An antibody Fv against a bacterial heavy metal transport/detoxification protein

Our target is a bacterial heavy metal transport/detoxification protein, or possibly one domain of it. The site is a largely helical surface with adjoining loops, where hydrophobic residues lie beside acidic ones.

The target sequence is: MKFKVKNVNCINCVNLIKNSLQDEYGPIDIDLENKILNVNLQEEQLENFKNEIQDLGFEIVERI

We start from this antibody: VH: EVQLVQSGRGLVRPGGSLRLSCAASGFTSISYQESWVRQGPGMGLEWVSTILIVPNKTYYVDSVKGRFTISRDNSKDTLFLHMTSLRAEDTAVYYCAKLYIDFVPDTSSFSWGQGTLVTVSS VL: DIVMTQSPSTLSASVGDRVTITCRASQSIRRKLAWYQQKPGKAPKLLMYKASNSPTGVPSRFSGSGSGTEFTLTISSLQTDDFATYYCQKLGYRIITFGPGTKVEIK

Computed backbone of the complex, before any changes:
């Protein structure tokens, strides 16, 4: 799944997301220039993933 | 080793204002987030506010929204809590803390200040 | 919002007793739980993190267990230094939630 993300403005933000969430959700790819996050989620994981992104201070704006 | 040294106690009337400070001393390390936690007389611990350095955002418990402001002076490695419109229910010991974060491999970034007593009474 | 509860609220015990304190979360928090010890007039001290991990300098008589919604802190043989209030906390980055505390008193 691909998402537009908000507040992901630096490499430290990318590293925070990866270090916090990859153990649970698998590899996360982030295009910092275009603010696009790519992760291999099942549909039942989607709400928990959004909530954990929000807990880190970021936001999923929409699914692409 | 980081030590968090807080400002001294405050006594203020209801409706008054007060600013708490919390200065990091000793060994400096990168900080991800810093929090204020309070404890009323005979009460448990209550989270008050958090400042995230990454991604630079602030959060508050509902009971203090619009009255309290968390801020940081990065040049002095000092955390602040600016409190206005104070009420008797805000009477507590206020702790600053660098709280443990799951992705950090050890507890070296974790610490609490000594506490600051704030008394709000007429 | 996640609600944390603790039981018992107060516990009377003697030196040498085995003490168990329970913390429950209203939703699964996996292993994102910490335990703190607090003595009167002092800041909280970290006892356990990620449910069962022991920080350096914490006596081996303290152990933590659990995952999901139910967690325990165990003191295998209570010492005089262990009479204190114990708090659980849901670990989080922006939102921090504490349990109400368990006071361990001398019998």
């Amino acid at each position: 799944m691909k998402f537009k993300v908000k507040n992901v403005n630096c490499i430290n933000c990318v590293n925070l997301i990866k270090n916090s969430l990859q153990d649970e959700y698998g590899p996360i790819d982030i295009d910092l220039e275009n603010k696009i996050l790519n992760v291999n989620l099942q549909e039942e994981q989607l709400e928990n993933f959004k909530n954990e992104i929000q807990d880190l201070g970021f936001e999923i704006v929409e699914r692409i | 080793e980081v030590q968090l040294v807080q400002s001294g106690r405050g006594l203020v009337r209801p409706g008054g204002s007060l600013r708490l400070s919390c200065a990091a001393s000793g060994f400096t390390s990168i900080s991800y987030q810093e929090s204020w936690v309070r404890q009323g007389p005979g009460m448990g611990l209550e989270w008050v506010s958090t400042i995230l350095i990454v991604p630079n955002k602030t959060y508050y418990v509902d009971s203090v929204k619009g009255r309290f402001t968390i801020s940081r002076d990065n040049s002095k490695d000092t955390l602040f809590l600016h409190m206005t419109s104070l009420r008797a229910e805000d009477t507590a010991v206020y702790y600053c803390a660098k709280l443990y974060i799951d992705f950090v491999p050890d507890t070296s970034s974790f610490s609490w200040g000594q506490g600051t007593l704030v008394t709000v009474s007429s | 919002d996640i609600v944390m509860t603790q039981s018992p609220s107060t516990l009377s015990a003697s030196v040498g007793d085995r003490v168990t304190i329970t913390c429950r979360a209203s939703q699964s928090i996996r292993r994102k739980l910490a335990w703190y010890q607090q003595k009167p007039g002092k800041a909280p001290k970290l006892l356990m993190y990620k449910a069962s991990n022991s920080p350096t300098g914490v006596p081996s008589r303290f152990s933590g267990s659990g995952s999901g919604t139910e967690f325990t802190l165990t003191i295998s043989s209570l010492q005089t230094d262990d009479f204190a209030t114990y708090y659980c906390q849901k670990l989080g980055y922006r939102i921090i939630t504490f349990g109400p505390g368990t006071k361990v008193e001398i019998k």

Every structure and outcome here comes from computation, and none has been checked by experiment. Numbering is sequential along each chain and follows no antibody scheme. Binder residues are marked VH or VL, and all others belong to the target. Each mutant is built on, and compared with, the best design so far, which we call the template.

We begin with VH V54→L in CDR-H2 and VL G92→K in CDR-L3, and predicted binding is reduced. The valine lies against N12, C13 and L16, while the glycine only grazes D55. The mutant has no reliable pose, so we cannot assign the loss to either mutation.

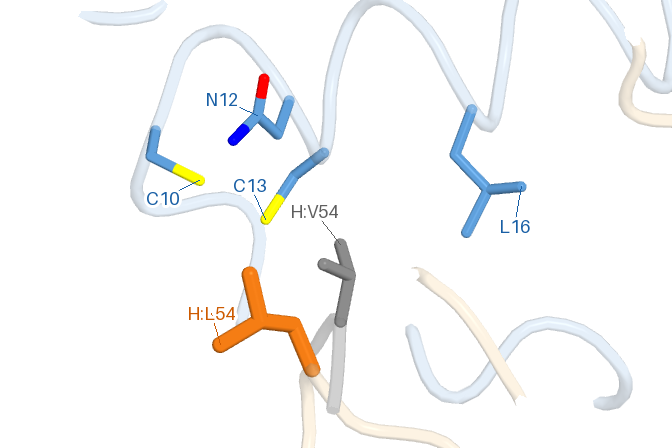
VH V54→L is shown with C10, N12, C13 and L16, with the old side chain gray, the new one orange and target residues blue. Here and below, any dashes link polar atoms that lie close in one sampled model; the description keeps to bonds found in a majority of the models.

VH S108→Q, in CDR-H3, is predicted to diminish binding. The serine has no stable contact with the target and the mutant cannot be placed with confidence, so contacts do not explain this result.

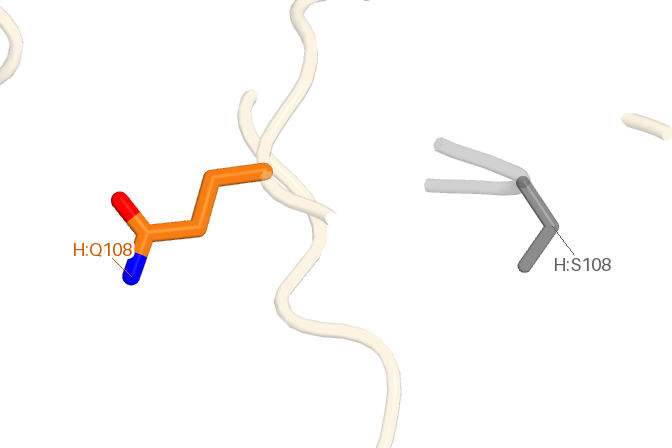
VH S108→Q is laid onto the template's pose, with no target residue near enough to draw.

Next come VH Y59→F in CDR-H2 and VH F103→S in CDR-H3, and the predicted effect is negative. The tyrosine merely brushes G57, whereas VH F103 rests on L16 and N19. Losing that ring seems the likelier cause, but the mutations come together and the new pose is uncertain.

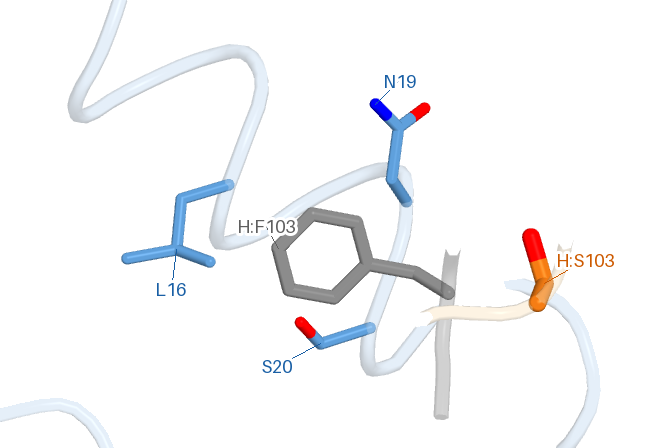
VH F103→S is laid onto the template's pose beside L16, N19 and S20.

With VL R94→Y in CDR-L3, predicted binding is reduced. The arginine lies along Q54 and D55, and its backbone hydrogen-bonds to that of D55. No dependable pose emerges, though removing a positive charge beside an aspartate is plausibly costly.

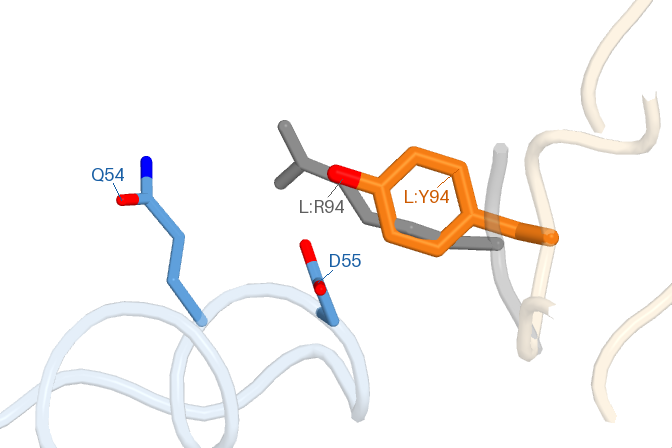
VL R94→Y appears with Q54 and D55.

Next door, VL Y93→T has a negative predicted effect. The tyrosine covers L16, D55 and L56 and makes a backbone hydrogen bond to D55. Threonine is probably too small to span that patch, although its placement is unresolved.

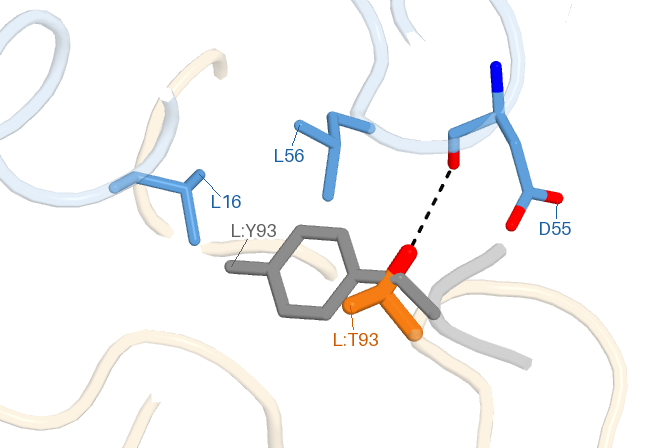
VL Y93→T appears with L16, D55 and L56.

Still on the starting design, VH V54→L with VH P55→V is predicted to boost binding. Leucine keeps N12 and C13 but gives up L16, and the new valine sits on G57 and F58 as proline did. VH K57 gains a hydrogen bond to the backbone of G57, perhaps because removing proline's constraint lets CDR-H2 settle. The pair shares the credit, and both enter the template.

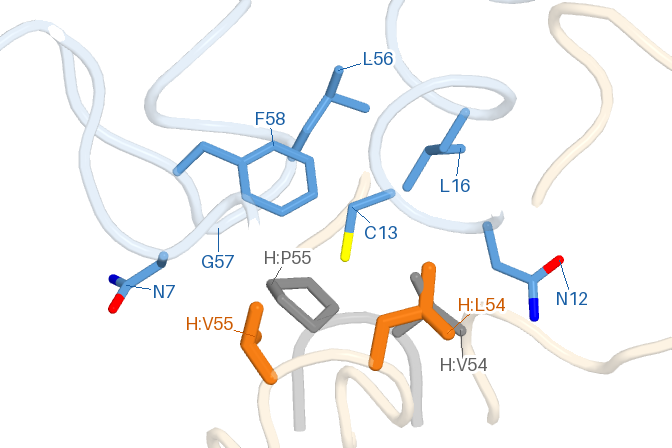
VH V54→L and VH P55→V are shown with N12, C13, L16, G57 and F58.

With VH F103→W, predicted binding is essentially unchanged. Tryptophan meets L16 and N19 just as phenylalanine does, so the larger ring apparently adds little. The template keeps phenylalanine.

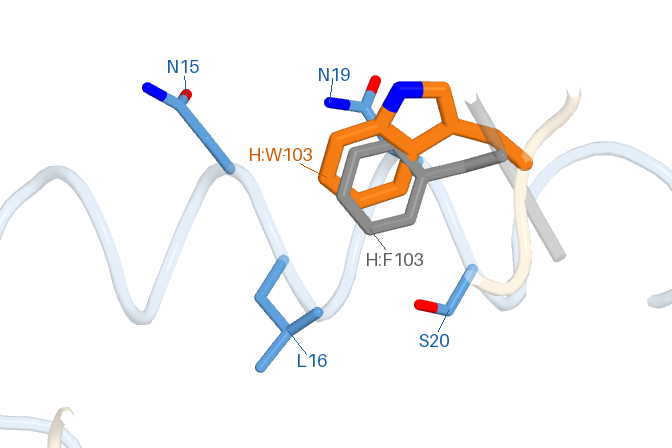
VH F103→W appears with N15, L16, N19 and S20.

Combining VH D102→E in CDR-H3 with VL R94→D is predicted to diminish binding. VH D102 hardly reaches N19, and the longer glutamate brings its charge close to E52. VL position 94 lets go of D55, and VL Y93 loses L16 and L56. Repulsion from the acidic surface is a reasonable reading for both mutations.

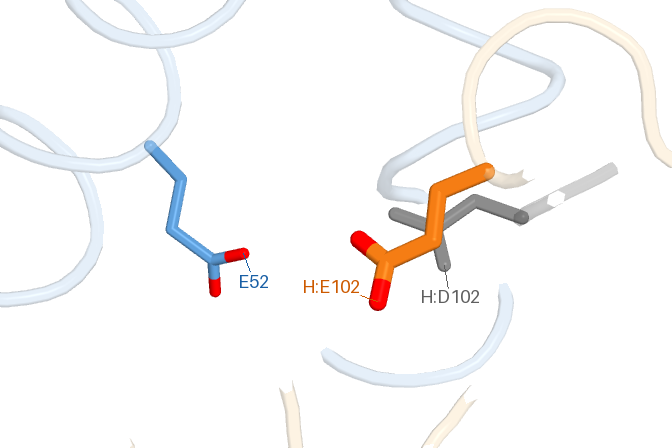
VH D102→E is shown with E52.

Now we take VL G92→K alone, and predicted binding is improved. Lysine lies against D55, which glycine scarcely reached, and VH D102 picks up S20. A long, positive side chain plausibly suits this acidic spot, though no salt bridge appears. It joins the template, which now holds both mutations from our first mutant. Their effect seems to depend on context, here the presence of VH V55.

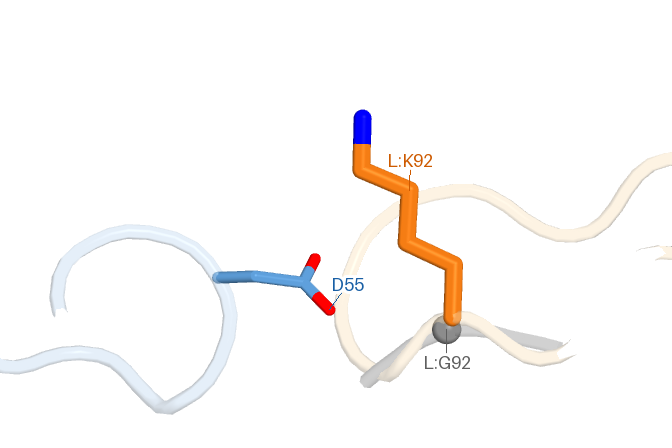
VL G92→K is shown with D55.

For VL Y93→L, the predicted effect is negative. The backbone hydrogen bond to D55 survives, but leucine leaves L16, D55 and L56 to lean on N51, and VH D102 loses S20. Hydrophobicity alone does not seem to replace the ring.

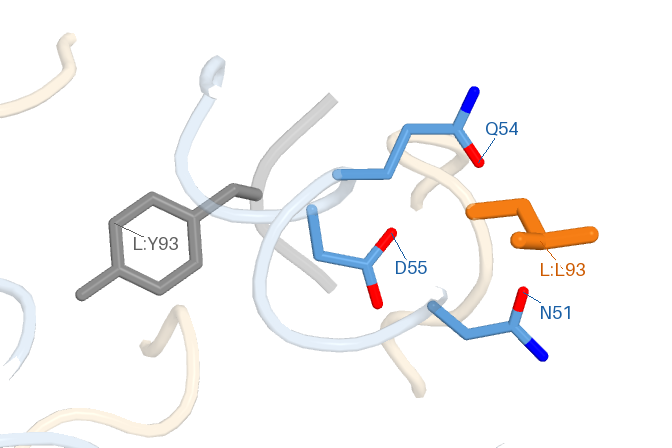
VL Y93→L appears with N51, Q54 and D55, with the old binder laid onto the new pose.

With VH L54→R and VL Y93→S, predicted binding is sharply reduced. The leucine normally meets N12 and C13, and the tyrosine meets L16, D55 and L56. Making both positions strongly polar may disrupt two patches at once, but we have no trustworthy pose to inspect.

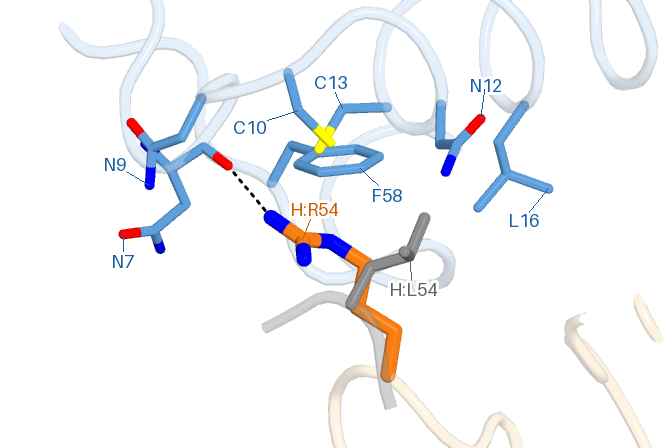
VH L54→R is shown with target residues including N12, C13, L16 and F58.

VL R94→K is predicted to diminish binding. Lysine preserves arginine's contact and salt bridge with D55, but Q54 is lost, as are the backbone hydrogen bonds to D55 from both this position and VL Y93. Arginine's reach and shape therefore seem to matter beyond its charge.

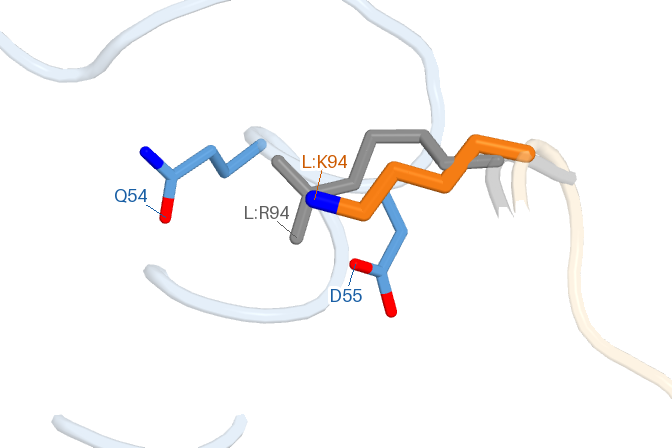
VL R94→K appears with Q54 and D55.

For VH Y32→F in CDR-H1 with VH D106→N in CDR-H3, the predicted effect is positive. VH position 32 stays on L16, and VH position 106 has no lasting contact before or after. Elsewhere, VH L54 gains L16 and VH I101 gains N12 and N15, while VH D102 leaves S20, VH F103 leaves N19 and VL R30 stops packing against E24. Shedding a hydroxyl near leucine and a negative charge near an acidic target could each help. We cannot separate them, and both enter the template.

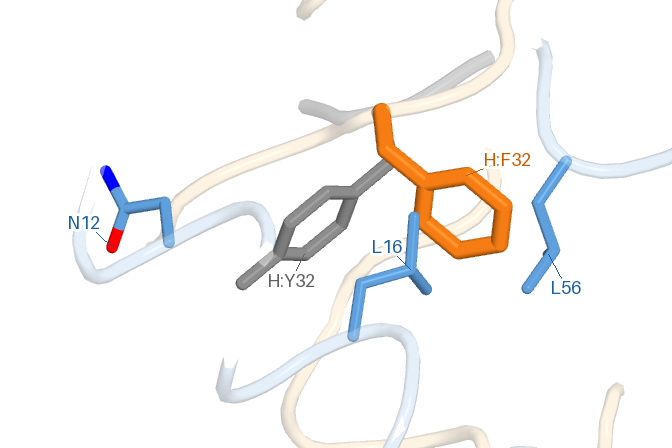
VH Y32→F is shown with N12, L16 and L56.

VH F32→I with VL Y93→F leaves predicted binding about unchanged. Isoleucine nearly loses L16, while VL F93 reaches it and retains D55, L56 and the backbone hydrogen bond. CDR-H3 drops contacts with N19 and S20. Gains and losses may cancel, and the tyrosine hydroxyl looks dispensable in this pairing. The template stays.

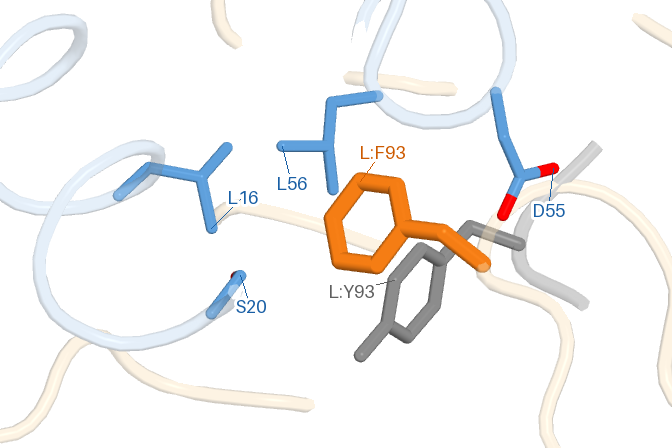
VL Y93→F appears with L16, S20, D55 and L56.

Together, VL Y93→L and VL R94→N have a strongly negative predicted effect. Leucine holds only L56, and asparagine simply touches D55. Both backbone hydrogen bonds and arginine's salt bridge disappear, and VH I101 loses N12, N15 and N19. A new salt bridge from VL K92 to D55 and renewed packing of VL R30 against E24 evidently cannot compensate.

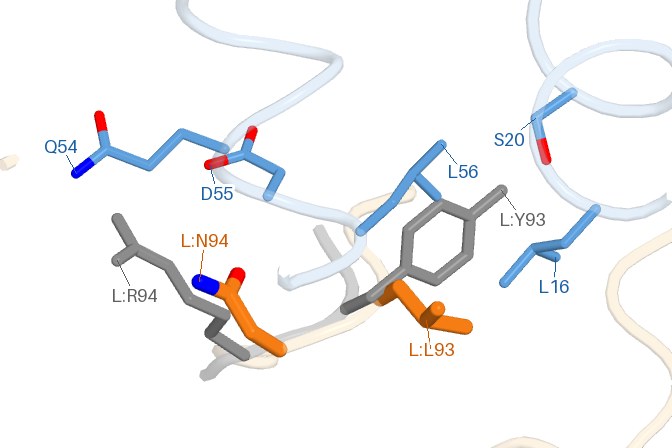
VL Y93→L and VL R94→N are shown with L16, S20, Q54, D55 and L56.

With VL R30→S in CDR-L1, predicted binding is reduced. Arginine forms salt bridges with E24 and E52 and rests on N48, whereas serine makes no consistent contact. VL Y93 regains L16, but CDR-H3 loses contacts with N15, N19 and S20. The missing charge pairs are the likely cause.

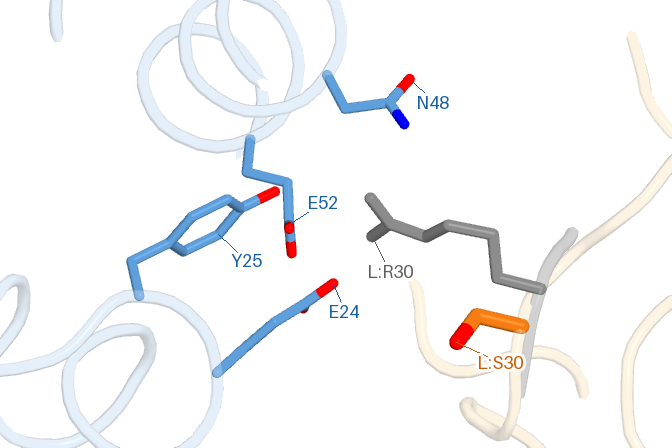
VL R30→S appears with E24, Y25, N48 and E52.

VH F32→R with VH P105→V in CDR-H3 is predicted to diminish binding greatly. Arginine keeps L16 and adds a hydrogen bond to S20, but valine loses proline's contact with N19. The pose shifts, separating VH I101 from N12 and N15 and breaking the bond from VH K57 to G57. Either a charge beside L16 or a looser CDR-H3 could be responsible.

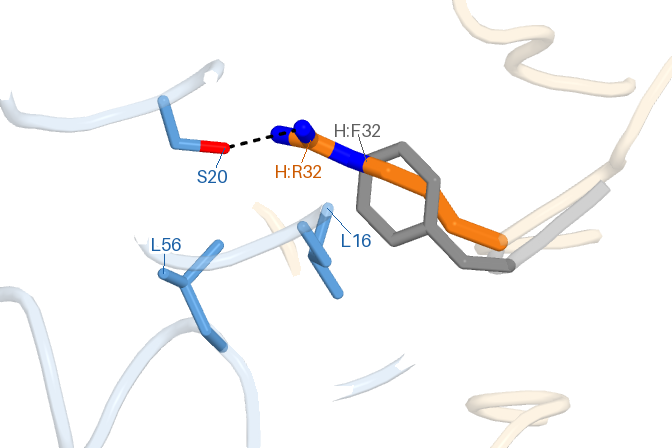
VH F32→R is shown with L16, S20 and L56.

The best design therefore carries VH Y32→F, VH V54→L, VH P55→V, VH D106→N and VL G92→K. Its predicted binding is greatly improved over the start, with moderate confidence in the modelled interface.

Its sequence is: VH: EVQLVQSGRGLVRPGGSLRLSCAASGFTSISFQESWVRQGPGMGLEWVSTILILVNKTYYVDSVKGRFTISRDNSKDTLFLHMTSLRAEDTAVYYCAKLYIDFVPNTSSFSWGQGTLVTVSS VL: DIVMTQSPSTLSASVGDRVTITCRASQSIRRKLAWYQQKPGKAPKLLMYKASNSPTGVPSRFSGSGSGTEFTLTISSLQTDDFATYYCQKLKYRIITFGPGTKVEIK

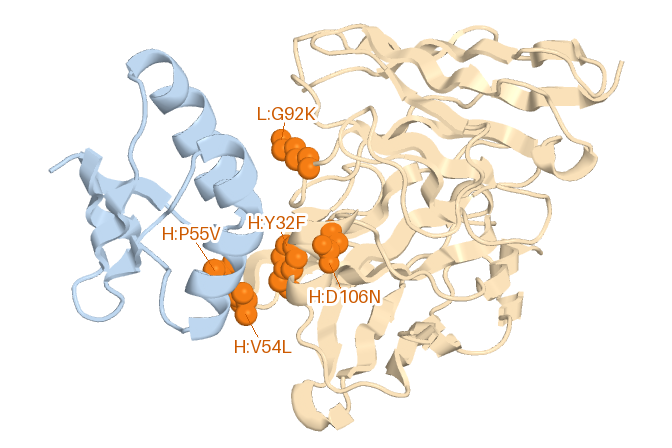
The whole final complex shows the target in pale blue, the binder in pale orange and the side chains that differ from the start as orange spheres.

So what does this target want? Around N12, C13, L16 and F58, the predictions favor nonpolar side chains, supplied by VH F32, VH L54, VH V55 and VH I101. VH K57 bonds to the backbone of G57, while VH V104 and VH P105 cover S20 and N19.

On the acidic surface they favor long, positive side chains: VL R30 and VL K32 for E24 and E52, VL K50 for D23, and VL K92 and VL R94 for D55. At VL position 94 they prefer arginine even to lysine, and at VL position 93 an aromatic ring, with both backbones hydrogen-bonded to D55.

They disfavor shortening VL R30 or losing the ring at VL position 93. Judging from paired mutations, they also argue against acids facing E52 or D55, and against arginine at VH positions 32 and 54, beside the hydrophobic patch.